Scientist: The surface this binder covers is a broad, mostly greasy patch, rich in aromatic rings, where strands are flanked by helices. It belongs to a VWA domain-containing protein from Oscillospiraceae. The binder is a 79-residue chain of three helices.
Target sequence: MPKLNQRDFNDEPVKYVTEKHVACVFLLDTSSSMNSNEAIKQLNEGLRVFKQQTLSSLDTHAKACIDVAVVTFDSDVKVIQDFAPVEEMELPELKAYGNTAMGKALETAMDMVTMQKNKYNYAGTPYFRPWIFCVTDGGPNDDYRESAERLKWMENNGKAIAYCVGVDGFRADIMKQIFDPNNIYGLKNCDFTGLFKFVSSSLDALRNSTEESGSLNIPAPDTMFKVPLD
Starting binder: SDDDDEELKKLIKESKKELKEIKEELENSEEPSAAAEARKQSAIAAASVASEILDSVENFLAVFMIMFVVLMMLQLVQD

Predicted starting complex, target first:
Amino acid sequence: MPKLNQRDFNDEPVKYVTEKHVACVFLLDTSSSMNSNEAIKQLNEGLRVFKQQTLSSLDTHAKACIDVAVVTFDSDVKVIQDFAPVEEMELPELKAYGNTAMGKALETAMDMVTMQKNKYNYAGTPYFRPWIFCVTDGGPNDDYRESAERLKWMENNGKAIAYCVGVDGFRADIMKQIFDPNNIYGLKNCDFTGLFKFVSSSLDALRNSTEESGSLNIPAPDTMFKVPLD
Amino acid sequence: SDDDDEELKKLIKESKKELKEIKEELENSEEPSAAAEARKQSAIAAASVASEILDSVENFLAVFMIMFVVLMMLQLVQD
């Protein structure tokens, strides 16, 4: 039985140590309210699709450079899987029950991201800014204030970027206290035009900068794509 | 519900339009190295696979996850 305060630590060496890695932790709300509107079914399908697409579209080196962790939170926080290459990602069927220990979940995810960055740094591996990808109905039952302040500090200092996807009925007013409002998406009101507009602007900046050579000077909205490694 | 189904179909249609535009932008870009060109080709492949998988998805989160994989691959190109 997984314990609330424990997670599996992956002590395997970093593969392809000279290639740039990205760490992505899925922080998944499995509280009882996620039984509503088939939210838990959507979670299980989303993870399957994520793995399927990454495996289908990437070469061997790229697949080994996307490191994925899976963390669930209900009354307990459970590390389903510490960071491992996406090709090794396990897809257990998640079930919904219990309360919503979001503050503790955030602390766990931030600790895991920090440890993974230390692993990359120790190995000399370059990396993109880690991603924390949270899916929730936005109803924490614990004190999340200190965790939210820590997350905001990490984002403001380029240490991670966090996205929140709210299932139907999620508490946007609470999620705005934790996540950057620009990175909060409601499933029924998803508008990818804004997200891909930043990507398109970044591609335009890259195209313009090729005449100057050297590092891209990309505006702040594209911070999720670059980690300042110097 | 019928309203959710129509919203999902609209999201899929708009997402496929965005993927087509991203693919065209990538195809028209020139990369400074063989490594960057390989990452560009991976991003193009991700967009193509995304468009194919979108034809069979039945929930909003799956659409979101598909588009997020494309976003991740675009990060690799911008390195």
């Amino acid at each position: 039985m997984p314990k609330l305060n424990q997670r599996d630590f992956n002590d395997e060496p970093v593969k392809y140590v000279t290639e740039k890695h990205v760490a992505c932790v899925f922080l998944l709300d499995t509280s009882s309210s996620m039984n509503s509107n088939e939210a838990i079914k959507q979670l299980n399908e989303g993870l399957r699709v994520f793995k399927q697409q990454t495996l289908s579209s990437l070469d061997t080196h790229a697949k080994a450079c996307i490191d994925v962790a899976v963390v669930t939170f209900d009354s307990d926080v459970k590390v389903i899987q510490d960071f491992a290459p996406v090709e090794e990602m396990e897809l257990p069927e998640l079930k919904a029950y219990g309360n919503t220990a979001m503050g503790k979940a955030l602390e766990t995810a931030m600790d895991m991201v920090t440890m993974q960055k230390n692993k990359y740094n120790y190995a000399g591996t370059p990396y993109f800014r880690p991603w924390i990808f949270c899916v929730t109905d936005g109803g924490p039952n614990d004190d999340y204030r200190e965790s939210a302040e820590r997350l905001k500090w990490m984002e403001n200092n380029g240490k991670a970027i966090a996205y929140c996807v709210g299932v139907d009925g999620f508490r946007a007013d609470i999620m705005k206290q934790i996540f950057d409002p620009n990175n909060i998406y409601g499933l029924k009101n998803c508008d990818f035009t804004g997200l891909f507009k930043f990507v398109s602007s970044s591609l335009d900046a890259l195209r313009n900068s090729t005449e100057e050579s050297g590092s891209l000077n990309i505006p702040a909205p594209d911070t999720m794509f670059k980690v300042p490694l110097d | 519900s019928d309203d959710d189904d129509e919203e999902l179909k609209k999201l899929i249609k708009e997402s496929k339009k965005e993927l087509k535009e991203i693919k065209e932008e990538l195809e028209n870009s020139e990369e400074p190295s063989a490594a960057a060109e390989a990452r560009k080709q991976s991003a193009i492949a991700a967009a193509s696979v995304a468009s194919e998988i979108l034809d069979s998805v039945e929930n909003f989160l799956a659409v979101f996850m598909i588009m997020f994989v494309v976003l991740m691959m675009l990060q690799l190109v911008q390195d």
How does the binder sit there before any substitution?

Colleague: Helix 3 covers the middle. Binder Phe64, Met65, Phe68 and Met72 lie among target Phe50, Trp131 and Phe133. On helix 1, binder Leu11 meets target Phe192 and Ile22 meets Phe196. On helix 2, binder Val49 and Ile53 meet target Gln53. All structures and effects here are computed from modelled interfaces, not measured by experiment. Each new design is compared with the best so far, the incumbent.

Scientist: First, p.Leu11Met/p.Ile22Ser/p.Ala62Gly. Does it help or hurt?

Colleague: Hurts, by a wide margin in the predictions, so the starting design remains the incumbent. There, binder Leu11 rests on target Phe192, Ile22 on Phe196, and Ala62 only grazes Gly46 and Val49. The variant has no reliably modelled pose, so its new contacts can't be read. Small, polar Ser22 is probably a poor partner for a phenylalanine, but the three substitutions can't be separated.

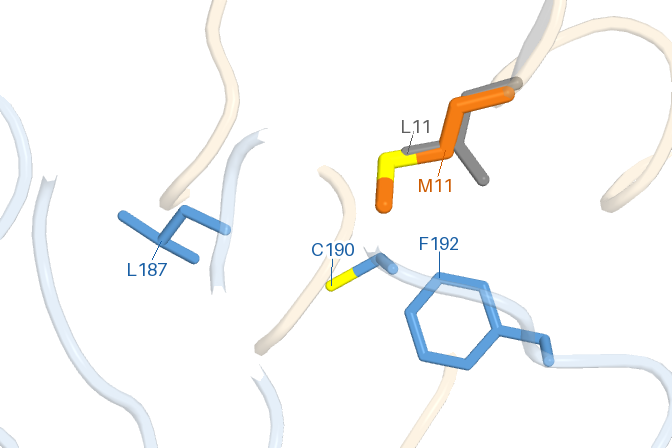
p.Leu11Met laid onto the earlier design's pose, with the old side chain gray, the new one orange and target Leu187, Cys190 and Phe192 blue. In every panel, a dashed line is a polar contact in that particular model; the discussion ignores those that don't recur across predictions.

Scientist: Does p.Asp4Ser/p.Ile22Val/p.Met72Phe do anything to binding at all?

Colleague: Yes, it is predicted to weaken it greatly, and the incumbent is unchanged. Binder Asp4 forms a salt bridge with target Lys188, Ile22 touches Phe196, and Met72 sits among Phe50, Ile66 and Trp131. The model can't settle the variant on the target. Serine has no charge to pair with Lys188, which may be part of the cost; the shares of Val22 and Phe72 stay unknown.

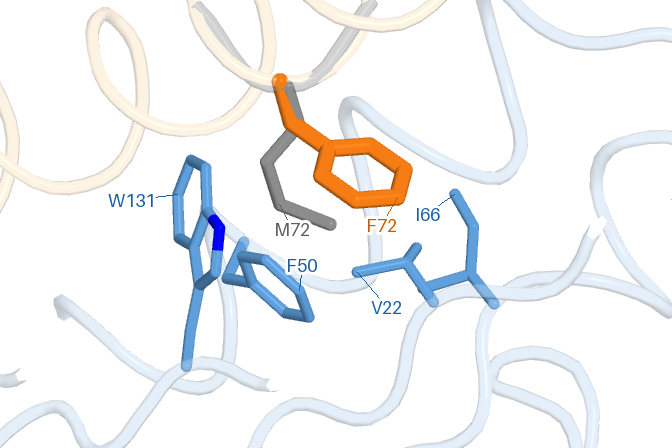
p.Met72Phe laid onto the earlier design's pose, with target Val22, Phe50, Ile66 and Trp131.

Scientist: Does the p.Ala45Lys/p.Leu71Tyr variant represent an improvement in binding to the target?

Colleague: Yes, a plain improvement by prediction, and it becomes the incumbent. On helix 2, Ala45 merely brushes target Ser57, while Lys45 makes fuller contact with it. On helix 3, Tyr71 keeps Leu71's contacts with target Trp131, Leu195 and Phe225 and adds a hydrogen bond to Tyr163. A ring with a hydroxyl plausibly suits this aromatic, slightly polar spot, though the pair was tried only together.

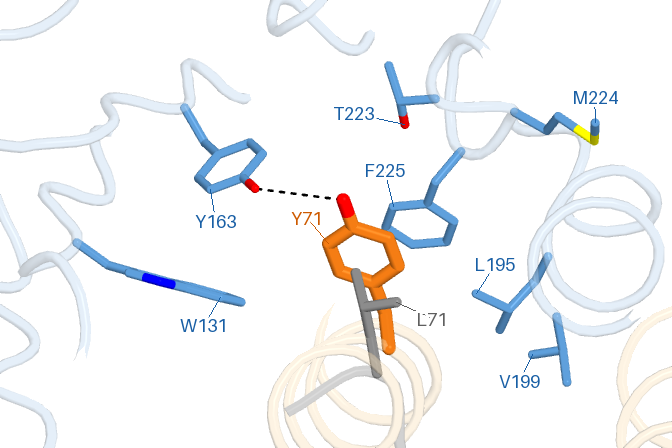
p.Leu71Tyr, with target residues including Trp131, Tyr163, Leu195 and Phe225.

Scientist: True or false: p.Phe64Tyr/p.Leu76Phe, both on helix 3, makes the binder a weaker binder of the target.

Colleague: True, it is expected to be plainly weaker, so the Lys45/Tyr71 design stays the incumbent. Phe64 is buried among target Phe133, Val165, Tyr185, Leu187, Cys190, Phe192 and Phe225. Tyr64 keeps only Tyr185, Leu187 and Cys190, and gains a hydrogen bond to the backbone of Gly186. Phe76 leaves target Phe128 for Val22, Cys65 and Ile66. The added hydroxyl probably fits badly in so greasy a pocket, but Phe76 may share the blame.

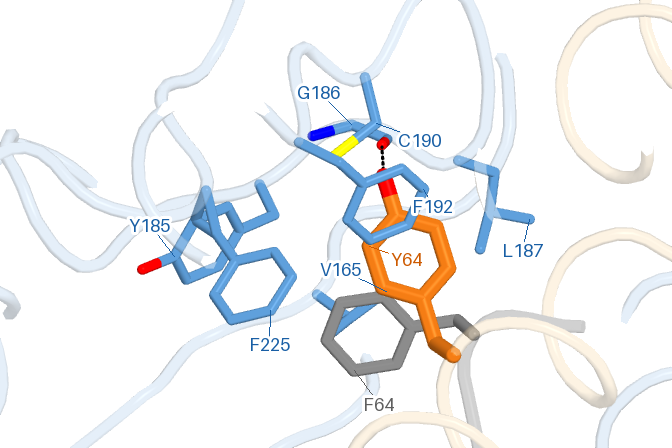
p.Phe64Tyr, with target residues including Val165, Tyr185, Gly186, Leu187 and Phe192.

Scientist: Next, p.Glu18Pro/p.Phe60Gln/p.Phe68Tyr. Help or hurt?

Colleague: Hurts, and the predicted loss is large; the incumbent holds. Its Glu18, on helix 1, touches target Phe192, Thr193 and Phe196 and hydrogen-bonds to the backbone of Phe196. Phe60 lies on Leu187 and Lys188, and Phe68 on Trp131, Phe133 and Tyr163. The variant's placement is too uncertain to read. Proline tends to break a helix, a likely problem at position 18, but nothing isolates it.

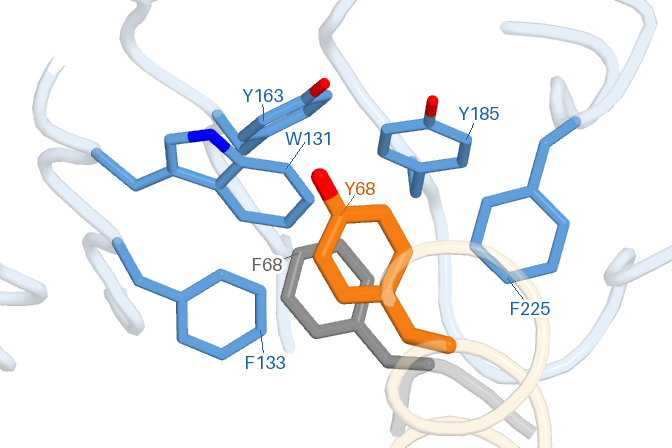
p.Phe68Tyr laid onto the earlier design's pose, with target residues including Trp131, Phe133 and Tyr163.

Scientist: Does p.Val49Thr/p.Leu61Asn/p.Ile66Val do anything to binding?

Colleague: Yes, the prediction is much weaker binding, and the incumbent stays. Binder Val49 touches target Gln53 and Ser56. Leu61 covers Gln42, Leu43 and Leu187, while Ile66 meets target Val49. The backbones of Leu61 and Ile66 also hydrogen-bond to Gln42 and Gln53. No trustworthy pose shows what survives. Polar Asn61 would suit target Leu43 and Leu187 less well, which may contribute.

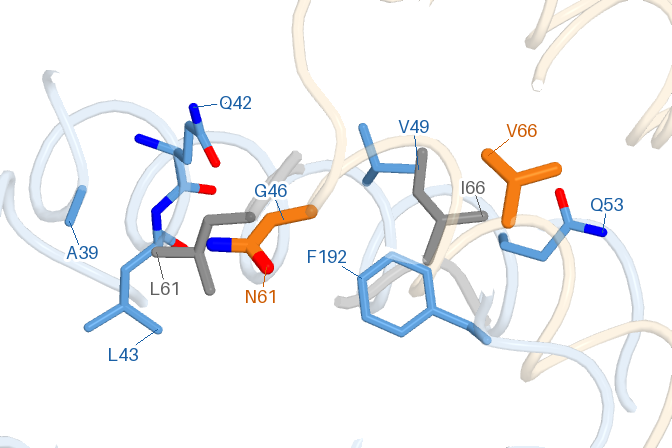
p.Leu61Asn/p.Ile66Val, with target residues including Gln42, Leu43, Val49 and Gln53.

Scientist: Does the p.Glu18Asn/p.Glu25Val/p.Val57Ile variant represent an improvement in binding?

Colleague: No, a plain regression in the predictions; the incumbent is kept. Asn18 retains target Phe196 but loses Phe192, Thr193 and the side chain's hydrogen bond to the Phe196 backbone. Val25 moves from Phe196 to Leu203 and Arg207, and residue 57, in a loop, hardly touches the target either way. Asparagine's shorter side chain may reach less well, but the whole pose shifts, so the loss can't be pinned on one position.

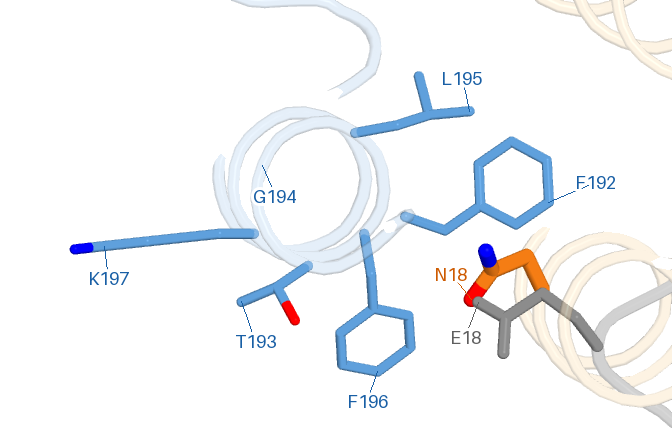
p.Glu18Asn, with target residues including Phe192, Thr193, Leu195 and Phe196.

Scientist: True or false: p.Tyr71Leu/p.Met72Leu/p.Met73Pro makes a weaker binder.

Colleague: True, much weaker by prediction, and Tyr71 remains in the incumbent. That tyrosine touches target Trp131, Leu195 and Phe225 and hydrogen-bonds to Tyr163. Met72 meets Phe50 and Trp131, and Met73 meets Leu58. The variant can't be placed dependably. Leucine has no hydroxyl to replace the bond to Tyr163, but the starting design also had Leu71, so the large drop probably owes more to the other changes or to the combination.

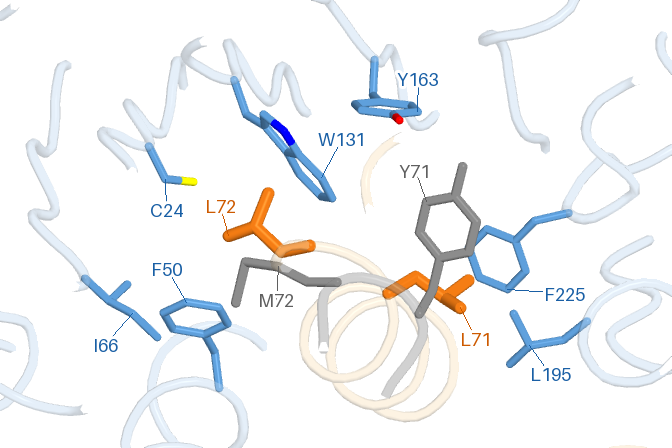
p.Tyr71Leu/p.Met72Leu laid onto the earlier design's pose, with target residues including Phe50, Trp131, Tyr163 and Leu195.

Scientist: Does p.Asn59Glu/p.Val69His help or hurt?

Colleague: Hurts, with a large predicted loss and no change of incumbent. Asn59, in the loop before helix 3, touches target Gln42 and Glu45. Val69 lies against Phe50, Gln53 and Thr54. The variant's pose is unreliable. Glu59 would bring a second negative charge near target Glu45, a plausible source of repulsion, though His69 could matter as much.

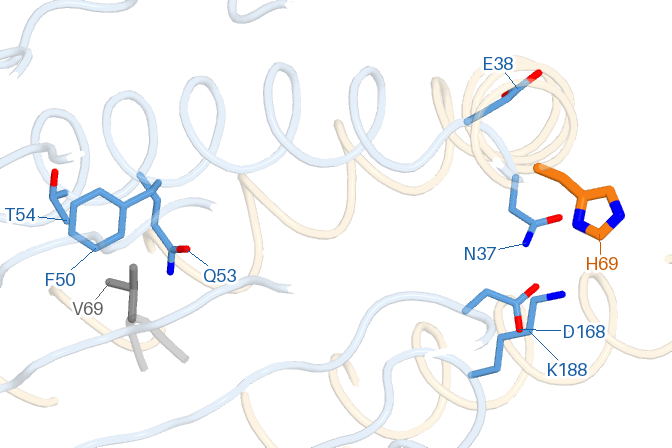
p.Val69His laid onto the earlier design's pose, with target residues including Phe50, Gln53 and Thr54.

Scientist: Does p.Glu21Ala/p.Val49Leu/p.Ala62Arg do anything to binding at all?

Colleague: Yes, it is modelled as weakening it greatly, so the incumbent stands. Glu21 touches target Phe196, binder Val49 touches Gln53 and Ser56, and Ala62 sits on target Val49. Where these contacts go is unclear, since the model finds no dependable arrangement. Arg62 puts a long, charged side chain where a tiny one meets a greasy valine, a likely misfit, but one of three changes.

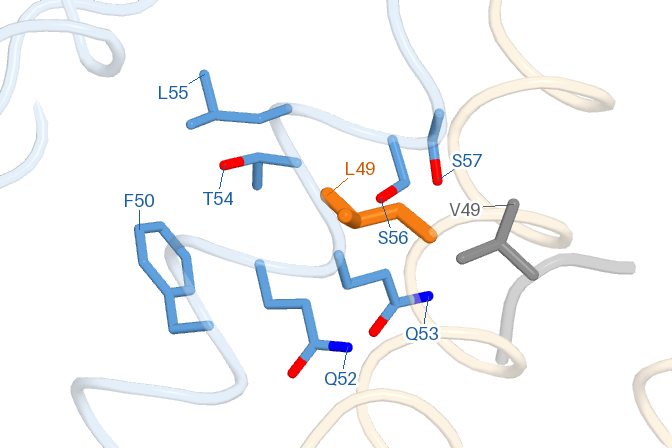
p.Val49Leu laid onto the earlier design's pose, with target residues including Gln52, Gln53, Ser56 and Ser57.

Scientist: Does the p.Ser42Asn/p.Asn59Ser/p.Ile66Ala variant represent an improvement?

Colleague: Yes, a large improvement by prediction, and it becomes the incumbent. Ser42 has no lasting target contact, whereas Asn42 reaches Leu58. Ser59 keeps target Gln42 and hydrogen-bonds to Glu45 through both side chain and backbone. Ala66 gives up target Val49 but keeps its backbone hydrogen bond to Gln53. The uncharged, hydrogen-bonding Ser59 seems a good match for Glu45, yet the gain belongs to the trio as far as anyone can tell.

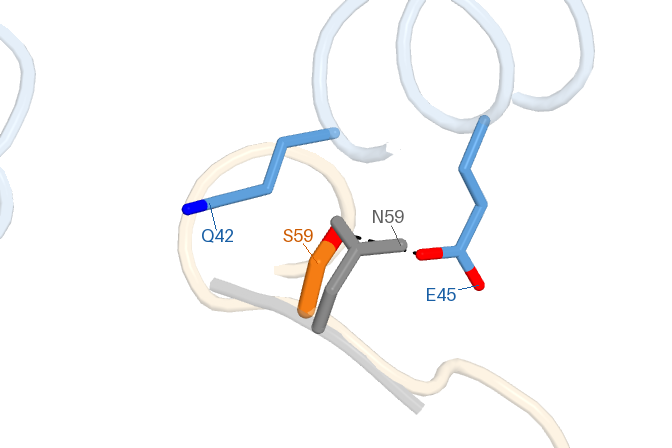
p.Asn59Ser, with target Gln42 and Glu45.

Scientist: On that new background, true or false: p.Ile22Phe/p.Ala50Leu/p.Gln75Trp makes the binder weaker.

Colleague: True, far weaker in the predictions, and the Asn42/Ser59/Ala66 design remains the incumbent. Its Ile22 touches target Phe196 and Val199, Ala50 only skims Gln53, and Gln75 lies on Trp131. The variant's pose can't be trusted. All three substitutions add bulk, so crowding is a reasonable guess, without showing where.

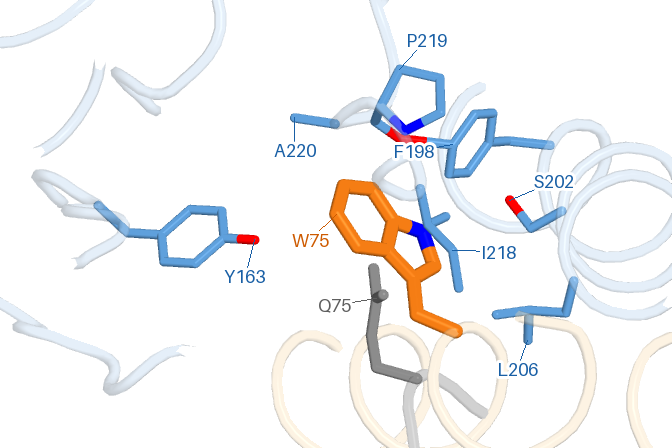
p.Gln75Trp laid onto the earlier design's pose, with target residues including Tyr163, Phe198, Ser202 and Leu206.

Scientist: Does p.Leu26Tyr/p.Ser56Thr help or hurt?

Colleague: Hurts, heavily according to the model; the incumbent is unchanged. Leu26, on helix 1, rests on target Leu203, and Ser56, at the end of helix 2, just grazes Glu45. The variant has no pose worth interpreting. Tyrosine is larger and more polar than leucine, which may suit Leu203 less, but Thr56 isn't ruled out.

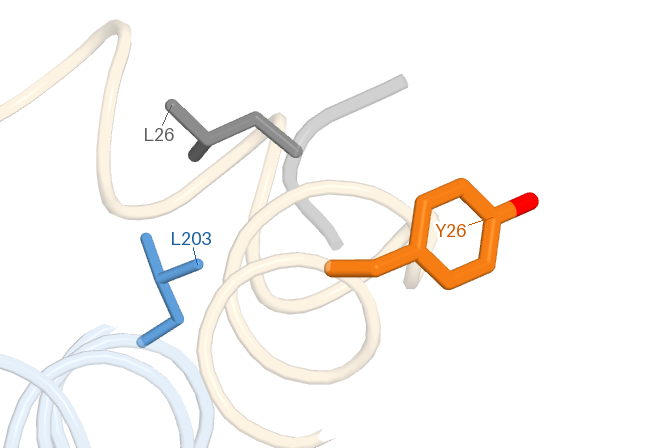
p.Leu26Tyr laid onto the earlier design's pose, with target Leu203.

Scientist: Does p.Leu61Ile/p.Gln75Glu do anything to binding?

Colleague: Yes, it is predicted to weaken it plainly, so neither change is carried forward. Ile61 still touches target Gln42, Leu43 and Leu187, but the backbone hydrogen bond to Gln42 is gone. Residue 75 moves from Trp131 to Phe198. A charged glutamate is probably a poor neighbor for that greasy ring; how much each change costs is unresolved.

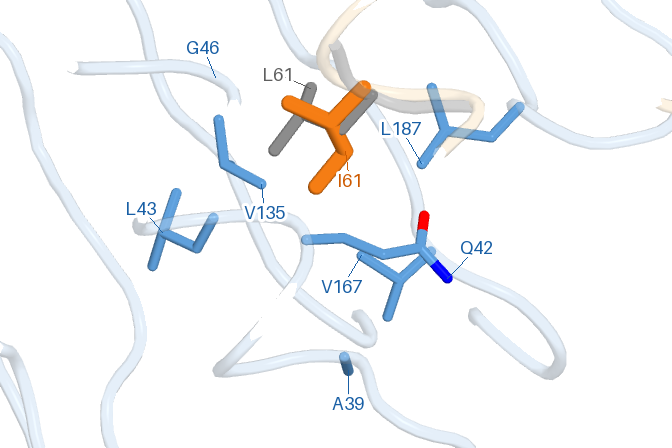
p.Leu61Ile, with target residues including Gln42, Leu43 and Leu187.

Scientist: Does the p.Leu26Ile/p.Lys45Tyr/p.Asp79Asn variant represent an improvement?

Colleague: No, a large predicted regression, and the incumbent holds. Leu26 touches target Leu203, Lys45 touches Ser57, and Asp79, at the binder's end, lies loosely near Lys20. Asn79 gives up a negative charge near that lysine, but the contact was slight. With no dependable pose, the contacts don't explain so large a drop.

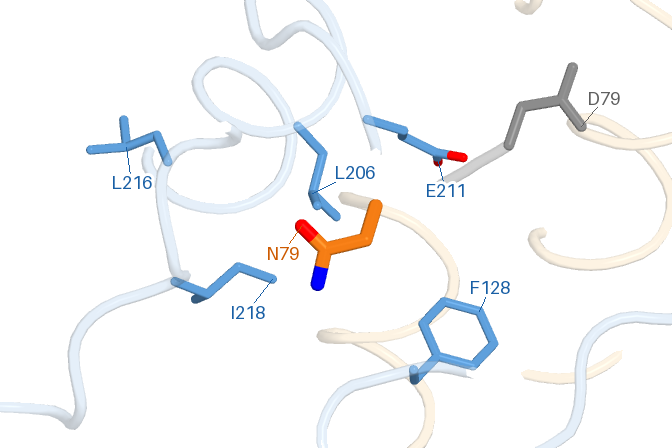
p.Asp79Asn laid onto the earlier design's pose, with target residues including Phe128, Leu206 and Glu211.

Scientist: True or false: p.Val49His/p.Ile53Asp makes the binder weaker.

Colleague: True, much weaker by prediction; the incumbent stays. Binder Val49 touches target Gln53 and Ser56, and Ile53 touches target Val49, Gln52 and Gln53. The model can't place the variant securely. Asp53 would set a charge against target Val49, a likely penalty, though His49 came with it.

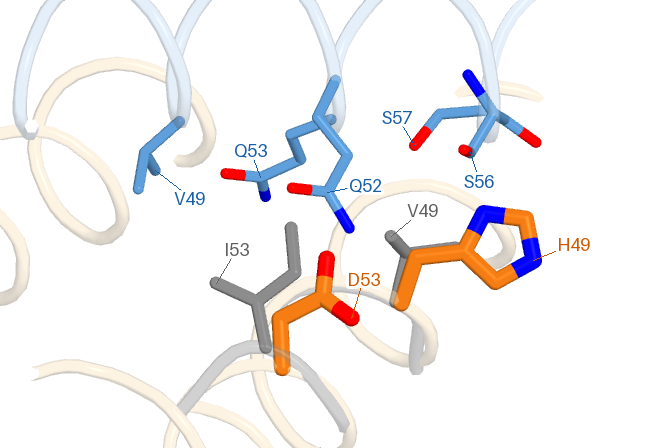
p.Val49His/p.Ile53Asp laid onto the earlier design's pose, with target Val49, Gln52, Gln53, Ser56 and Ser57.

Scientist: So which design finishes best?

Colleague: The one carrying Asn42, Lys45, Ser59, Ala66 and Tyr71, predicted to bind far more strongly than the start, with a confidently modelled interface.
Best design: SDDDDEELKKLIKESKKELKEIKEELENSEEPSAAAEARKQNAIKAASVASEILDSVESFLAVFMAMFVVYMMLQLVQD

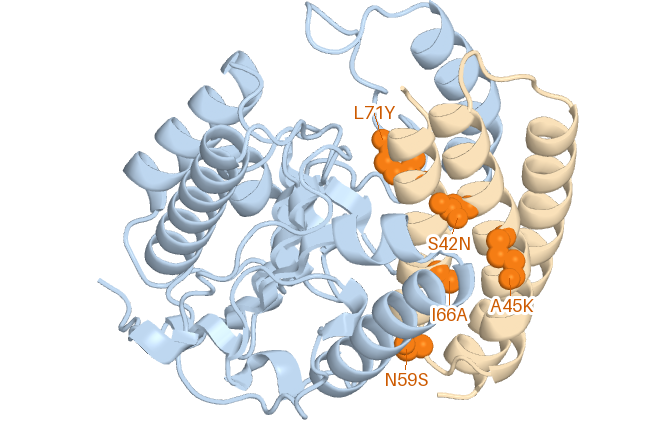
The whole final complex, target pale blue and binder pale orange, with the side chains that differ from the start as orange spheres.

Scientist: What does this target want from a binder?

Colleague: The predictions favor a greasy, aromatic helix 3. Phe64, Met65, Phe68 and Met72 fill the center, and Phe64 looks best left without a hydroxyl. Position 71 favors tyrosine, which adds a hydrogen bond to target Tyr163 while keeping its ring contacts. Position 66 can be as small as alanine.

On helix 1, keep greasy Leu11, Ile22 and Leu26 against target Phe192, Phe196 and Leu203, and keep Glu18. On helix 2, keep Val49 and Ile53; threonine, leucine and histidine at 49 all appear in weaker designs, though always with other changes. Near target Glu45, the loop favors a small, uncharged Ser59 over glutamate.

Avoid proline within the helices, charges against greasy target residues, and added bulk where the fit is already close. Most of these cautions come from combined substitutions, so they are leads to test one at a time.